Researcher: A tryptophan on one of the target's helices stands out in this site, among methionine, phenylalanine and basic side chains. The target is an HTH cro/C1-type domain-containing protein from Pedobacter, and the binder is a 66-residue helical miniprotein.

Target: MKVQIGMLIWKEMKSQGFSHASFVKILRDKNVFLKNFFNMETIDVNSLIQISAVLKTNFFQFYEADELITLLRGDKNTHTISSLNEMVATQDKLLLTLKKTIRQQDHLIAQLKEQHPDEEYEDLNI

Starting binder: SEAARQKRIKDLRGDLENFTGARAFLLKWLRDNPDPNTPMSIEVQQGVRDLDREYVEFSAMLAAVQ

Modeller: The structures are predictions, and every effect on binding comes from a calculation on the interface rather than an experiment. Each design is compared with the baseline, the best binder so far.

Researcher: Asn18, in the binder's first helix, rests against target Val24. Would the binder bind better or worse after p.Asn18Gln?

Modeller: Much worse, the prediction says, and no reliable binding pose emerges. Glutamine holds the same amide one carbon farther out, perhaps placing a polar group awkwardly beside the valine.

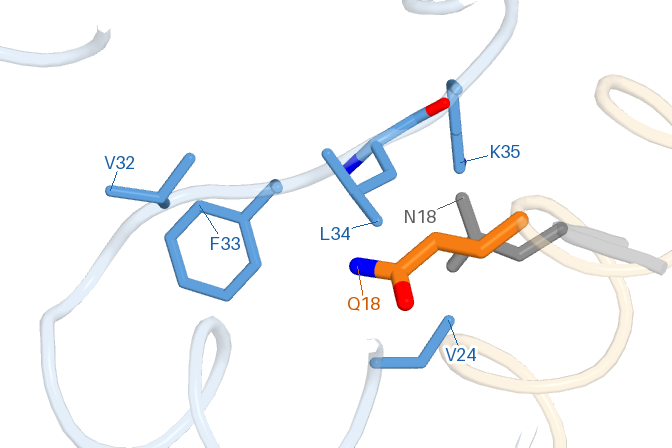
The p.Asn18Gln replacement near target Val24, Phe33 and Leu34, with the old side chain gray, the new one orange and target residues blue. Throughout, dashed lines are the polar contacts of just the one model drawn; the text follows the consensus of the predictions, so the two can differ.

Researcher: Trp29, on that same binder helix, lies against target Met7. Would you expect p.Trp29Phe to destabilise the complex?

Modeller: Yes, it is predicted to be greatly destabilised, with no dependable placement of the binder. The smaller ring may cover the methionine less well than the indole does.

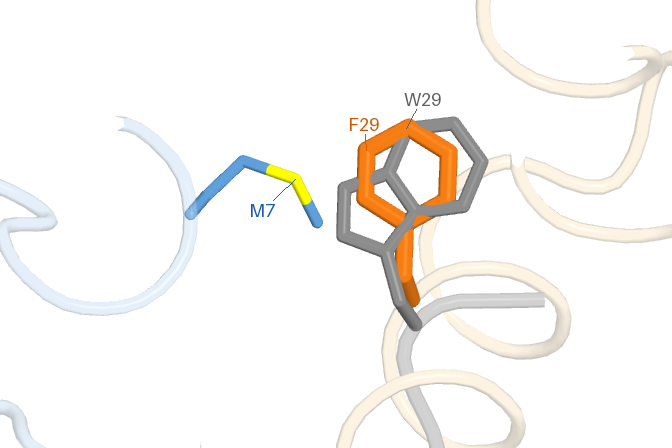
The p.Trp29Phe replacement beside target Met7.

Researcher: Binder Ala22 touches target Phe38. Glu54, on the binder's second helix, hydrogen-bonds to target His20 and the backbone of His20 and Ala21. Categorise p.Ala22Leu with p.Glu54Ser: affinity-enhancing, affinity-reducing or affinity-neutral.

Modeller: Strongly affinity-reducing in the model, which finds no convincing complex. Leucine may crowd the phenylalanine, and serine is probably too short for glutamate's hydrogen bonds. Either could be responsible.

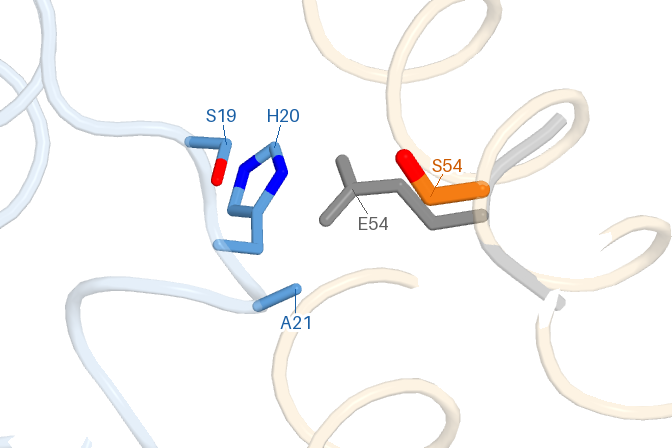
The p.Glu54Ser replacement near target Ser19, His20 and Ala21.

Researcher: Phe25, in the binder's first helix, nestles among target Gly6, Met7, Phe38 and Asn39. What does p.Phe25Lys do to affinity?

Modeller: It sharply reduces predicted affinity and leaves the pose uncertain. This largely nonpolar patch probably needs a broad hydrophobic face, which a flexible, charged lysine cannot supply.

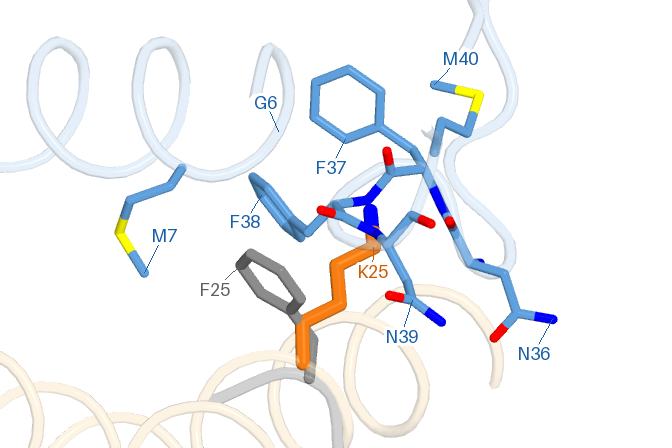
The p.Phe25Lys replacement among target Gly6, Met7, Phe38 and Asn39.

Researcher: Binder Phe19 contacts target His20 and Ala21, while binder Met40 lies across target Met7, Trp10 and Lys11. Is binding better or worse after p.Phe19Tyr with p.Met40Asp?

Modeller: Worse, by prediction. Tyr19 keeps the same partners, while Asp40 trades methionine's packing for a salt bridge to target Lys11. An exposed ion pair may not repay lost hydrophobic contact, though the tyrosine could also contribute.

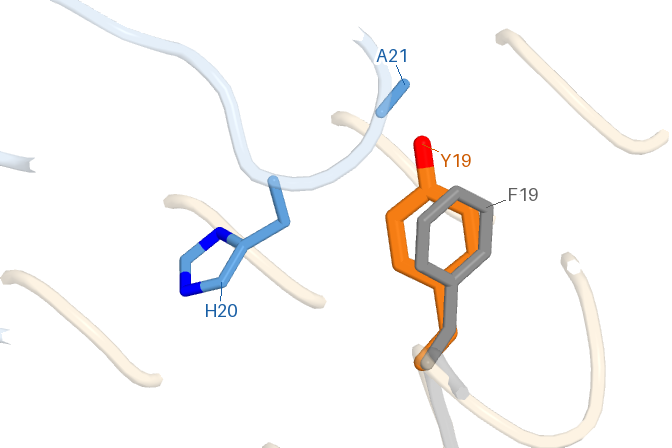
The p.Phe19Tyr replacement beside target His20 and Ala21.

Researcher: Take binder Phe19 again, on target His20 and Ala21, and binder Leu26, on target Trp10. Would p.Phe19Trp with p.Leu26Tyr destabilise the complex?

Modeller: Yes, severely, according to the model, and no trustworthy pose remains. Both replacements add bulk to the first helix's binding face, so crowding is plausible at either position.

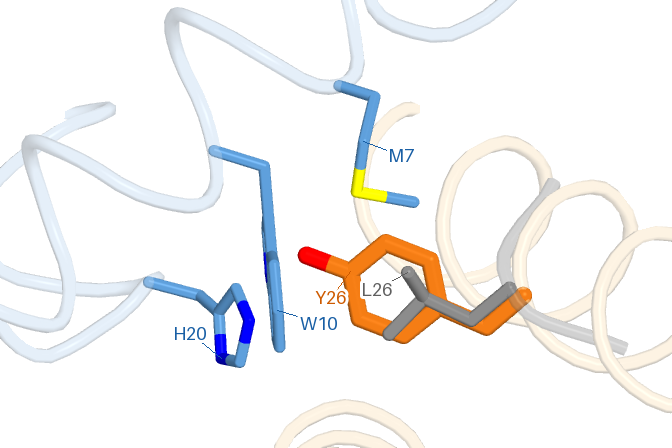
The p.Leu26Tyr replacement near target Met7, Trp10 and His20.

Researcher: Gly14, in the binder's first helix, has no lasting contact with the target. How would you categorise p.Gly14Glu?

Modeller: Affinity-enhancing, as computed. Glu14 forms a salt bridge with target Arg28 and leans on target Phe33. The added charge pairing probably helps, and glutamate also favors a helix more than glycine does. This design becomes the baseline.

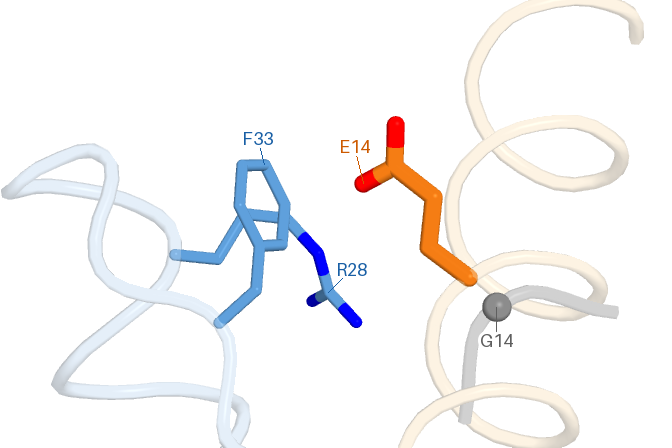
The p.Gly14Glu replacement with target Arg28 and Phe33.

Researcher: Binder Asp11 and Asp15 both form salt bridges with target Arg28, and Asp11 also has packing and a backbone hydrogen bond there. What does p.Asp11Glu with p.Asp15Thr do to affinity?

Modeller: Predicted affinity falls steeply, and the binder moves to a different site. Glu11 meets target Leu95 and pairs with Lys99, while Thr15 touches target Leu95 and Leu98. Disturbing the acidic cluster around Arg28 may undermine the original pose, but this design cannot separate the replacements.

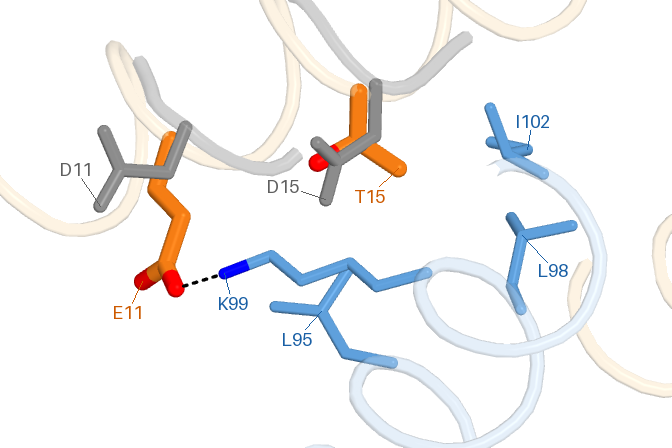
The p.Asp11Glu and p.Asp15Thr replacements near target Leu95, Leu98 and Lys99.

Researcher: Binder Asp15 pairs with target Arg28, and Leu51, in the binder's second helix, touches target His20. Better or worse binding after p.Asp15Thr with p.Leu51Ile?

Modeller: Far worse in the prediction, without a credible pose. Threonine cannot make the salt bridge, and both new side chains branch near the backbone, which helices tend to disfavor. Thr15 is a recurring suspect, although Ile51 isn't cleared.

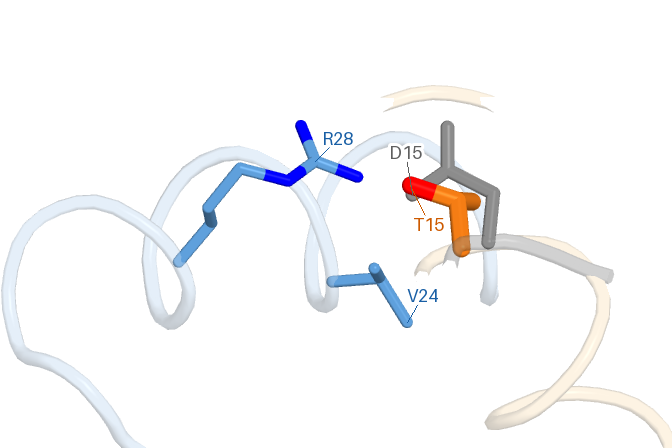
The p.Asp15Thr replacement near target Val24 and Arg28.

Researcher: Binder Ala24 only grazes target Asn39. Would you expect p.Ala24Pro to destabilise the complex?

Modeller: Yes, a large destabilisation is predicted, and the binder finds no secure position. Proline lacks the backbone NH that a helix needs, so it probably distorts the first helix right beside binder Phe25.

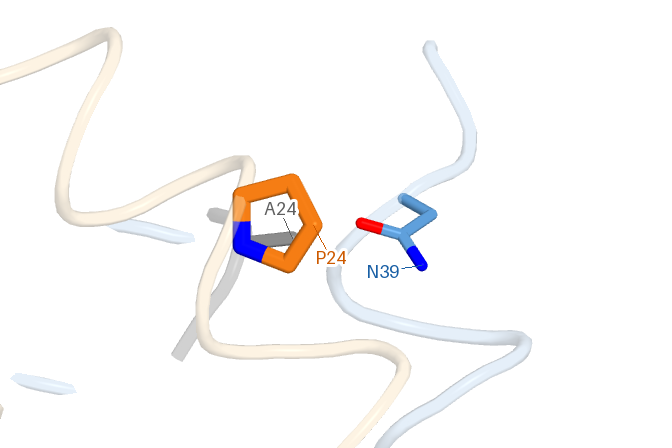
The p.Ala24Pro replacement near target Asn39.

Researcher: Gly21, in the same binder helix, brushes target Lys35 and Asn39. Which category fits p.Gly21Ser?

Modeller: Affinity-neutral, in the model. Ser21 settles against target Lys35, so a small side chain seems to fit while adding little. The baseline keeps glycine.

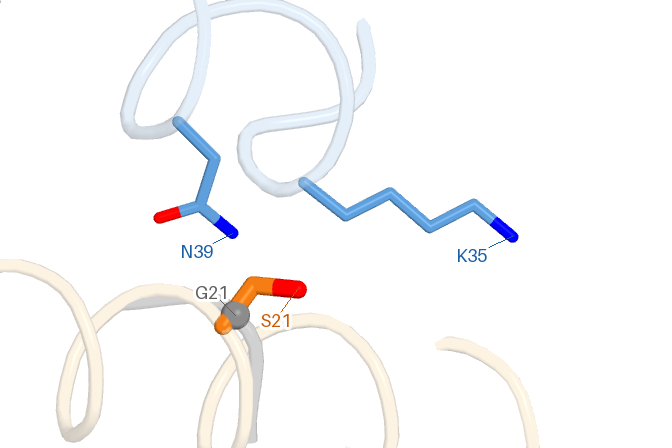
The p.Gly21Ser replacement beside target Lys35 and Asn39.

Researcher: Binder Asp11 has its salt bridge, packing and backbone hydrogen bond with target Arg28. In this baseline, binder Asn18 touches target Val24, Phe33 and Leu34 and hydrogen-bonds to the backbone of Leu34 and Lys35. What does p.Asp11Glu with p.Asn18Phe do to affinity?

Modeller: It raises predicted affinity greatly. Phe18 gives up the hydrogen bonds and sits among target Val24, Leu27, Leu34, Phe37 and Phe38. Glu11 keeps the packing and backbone bond but not the salt bridge, and binder Met40 loses touch with target Trp10. Filling a hydrophobic pocket is the likeliest explanation, though neither replacement is isolated. It would also suggest that glutamine's trouble at position 18 is polarity rather than size. Both replacements join Glu14 in the baseline.

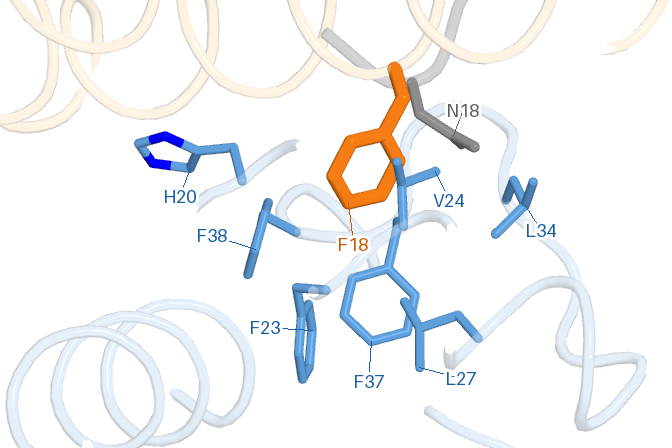
The p.Asn18Phe replacement among target Val24, Leu27, Leu34, Phe37 and Phe38.

Researcher: Binder Asp15 still pairs with target Arg28, and Glu43, on the binder's second helix, pairs with target Lys11. Would binding be better or worse after p.Asp15Leu with p.Glu43Tyr?

Modeller: Much worse, the calculation suggests, and it cannot place the binder reliably. Each replacement removes an acid facing a basic target residue, so either lost salt bridge might matter.

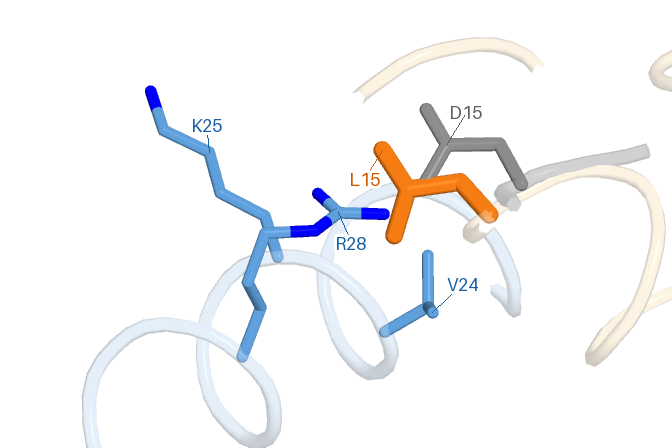
The p.Asp15Leu replacement near target Val24, Lys25 and Arg28.

Researcher: Binder Glu14 makes a salt bridge to target Arg28. Would p.Glu14Tyr destabilise the complex?

Modeller: Yes, the modelled complex is less stable. Tyr14 lies against target Val24 and Arg28 and hydrogen-bonds to the backbone of target Leu34. Binder Glu11 swaps its backbone bond with Arg28 for a salt bridge, while binder Asp15 and Phe18 pick up target Val24 and Phe23, respectively. These extra contacts apparently don't make up for losing the charge at position 14.

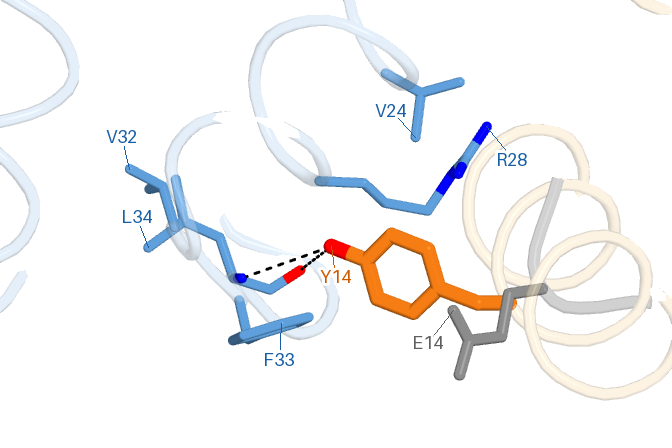
The p.Glu14Tyr replacement near target Val24, Arg28 and Leu34.

Researcher: Binder Glu11 has packing and a backbone hydrogen bond with target Arg28, and Phe58, in the binder's second helix, rests on target Ala21. Categorise p.Glu11Arg with p.Phe58Glu.

Modeller: Affinity-neutral, by prediction. Arg11 keeps both interactions, Glu58 scarcely reaches Ala21, and binder Glu43 loses its salt bridge to target Lys11. The contacts at position 11 seem not to need a negative charge, and the ring at 58 may be dispensable, unless opposing effects cancel. Neither replacement is kept.

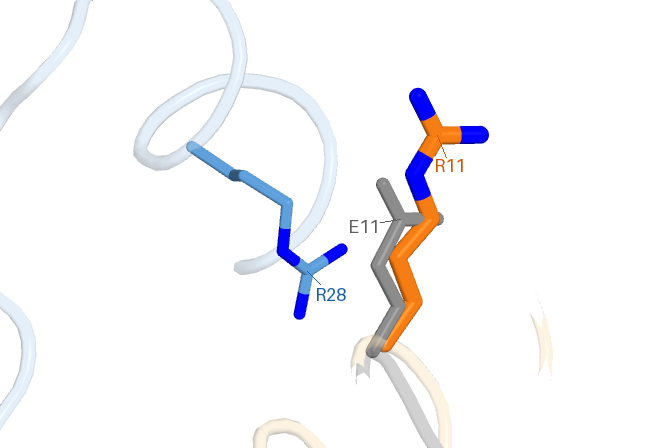
The p.Glu11Arg replacement beside target Arg28.

Researcher: Lys28, in the binder's first helix, makes only glancing contact with target Asn39. What does p.Lys28His do to affinity?

Modeller: It leaves predicted affinity about the same. His28 has no persistent target contact, as fits a position on the rim of the interface. Lysine stays in the baseline.

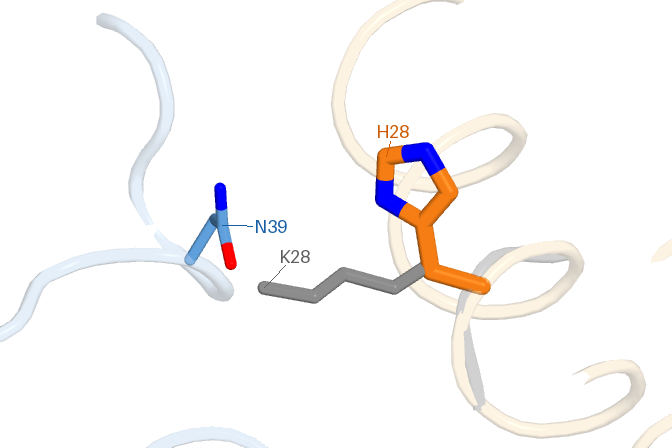
The p.Lys28His replacement near target Asn39.

Researcher: Binder Asp15 has its salt bridge to target Arg28. Is binding better or worse after p.Asp15Leu alone?

Modeller: Far worse in the model, with no convincing pose. This replacement is therefore enough for a large predicted loss without Tyr43. Leucine suits helices well, so the missing carboxylate is the likely cause, which also fits both designs containing Thr15.

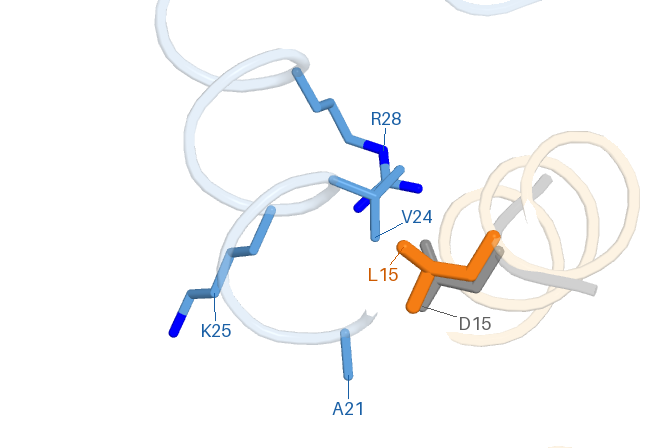
The p.Asp15Leu replacement near target Ala21, Val24, Lys25 and Arg28.

Researcher: Binder Phe25 sits among target Gly6, Met7, Phe38 and Asn39, and binder Val44 touches target Trp10. Would you expect p.Phe25Thr with p.Val44Ala to destabilise the complex?

Modeller: Yes, the predicted destabilisation is large, and no pose is dependable. Both replacements shrink hydrophobic side chains. Losing the ring fits the result with lysine at position 25, but the alanine's share is unknown.

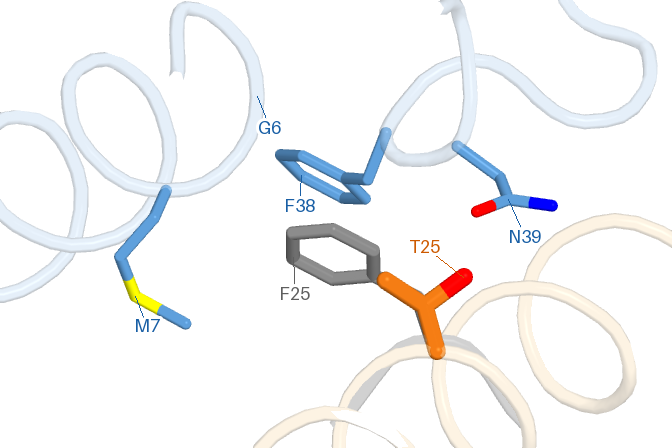
The p.Phe25Thr replacement among target Gly6, Met7, Phe38 and Asn39.

Researcher: Which design comes out best overall?

Modeller: The baseline carrying p.Asp11Glu, p.Gly14Glu and p.Asn18Phe. It has a confidently modelled interface and is predicted to bind far better than the starting binder.

Final binder: SEAARQKRIKELREDLEFFTGARAFLLKWLRDNPDPNTPMSIEVQQGVRDLDREYVEFSAMLAAVQ

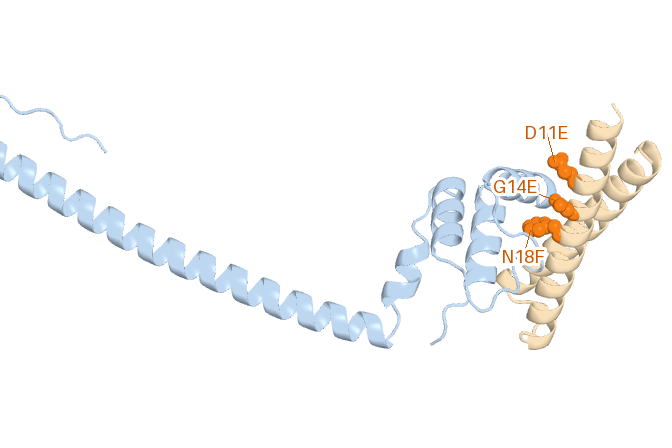
The final complex, with the target pale blue, the binder pale orange and side chains that differ from the start as orange spheres.

Researcher: So what does this target want from a binder?

Modeller: The predictions favor an unbroken first helix with acids at one end of its binding face and aromatic rings along it. Binder Asp15 and Glu14 pair with target Arg28. Binder Phe18 fills the pocket around target Val24, Leu27 and Phe37, Phe25 covers target Met7 and Phe38, and Trp29 adds a large ring against Met7.

The evidence is less direct where replacements come only in pairs. There, the predictions favor keeping binder Phe19, a small Ala22, hydrophobic Leu26, Met40, Val44 and Leu51, and Glu54 for its hydrogen bonds around target His20. Binder positions 11, 21, 28 and 58 look more tolerant.

They argue against proline within the first helix, removing the acids at 14 or 15, shrinking the ring at 29, or putting glutamine at 18 or lysine at 25, where the target presents mostly nonpolar surface.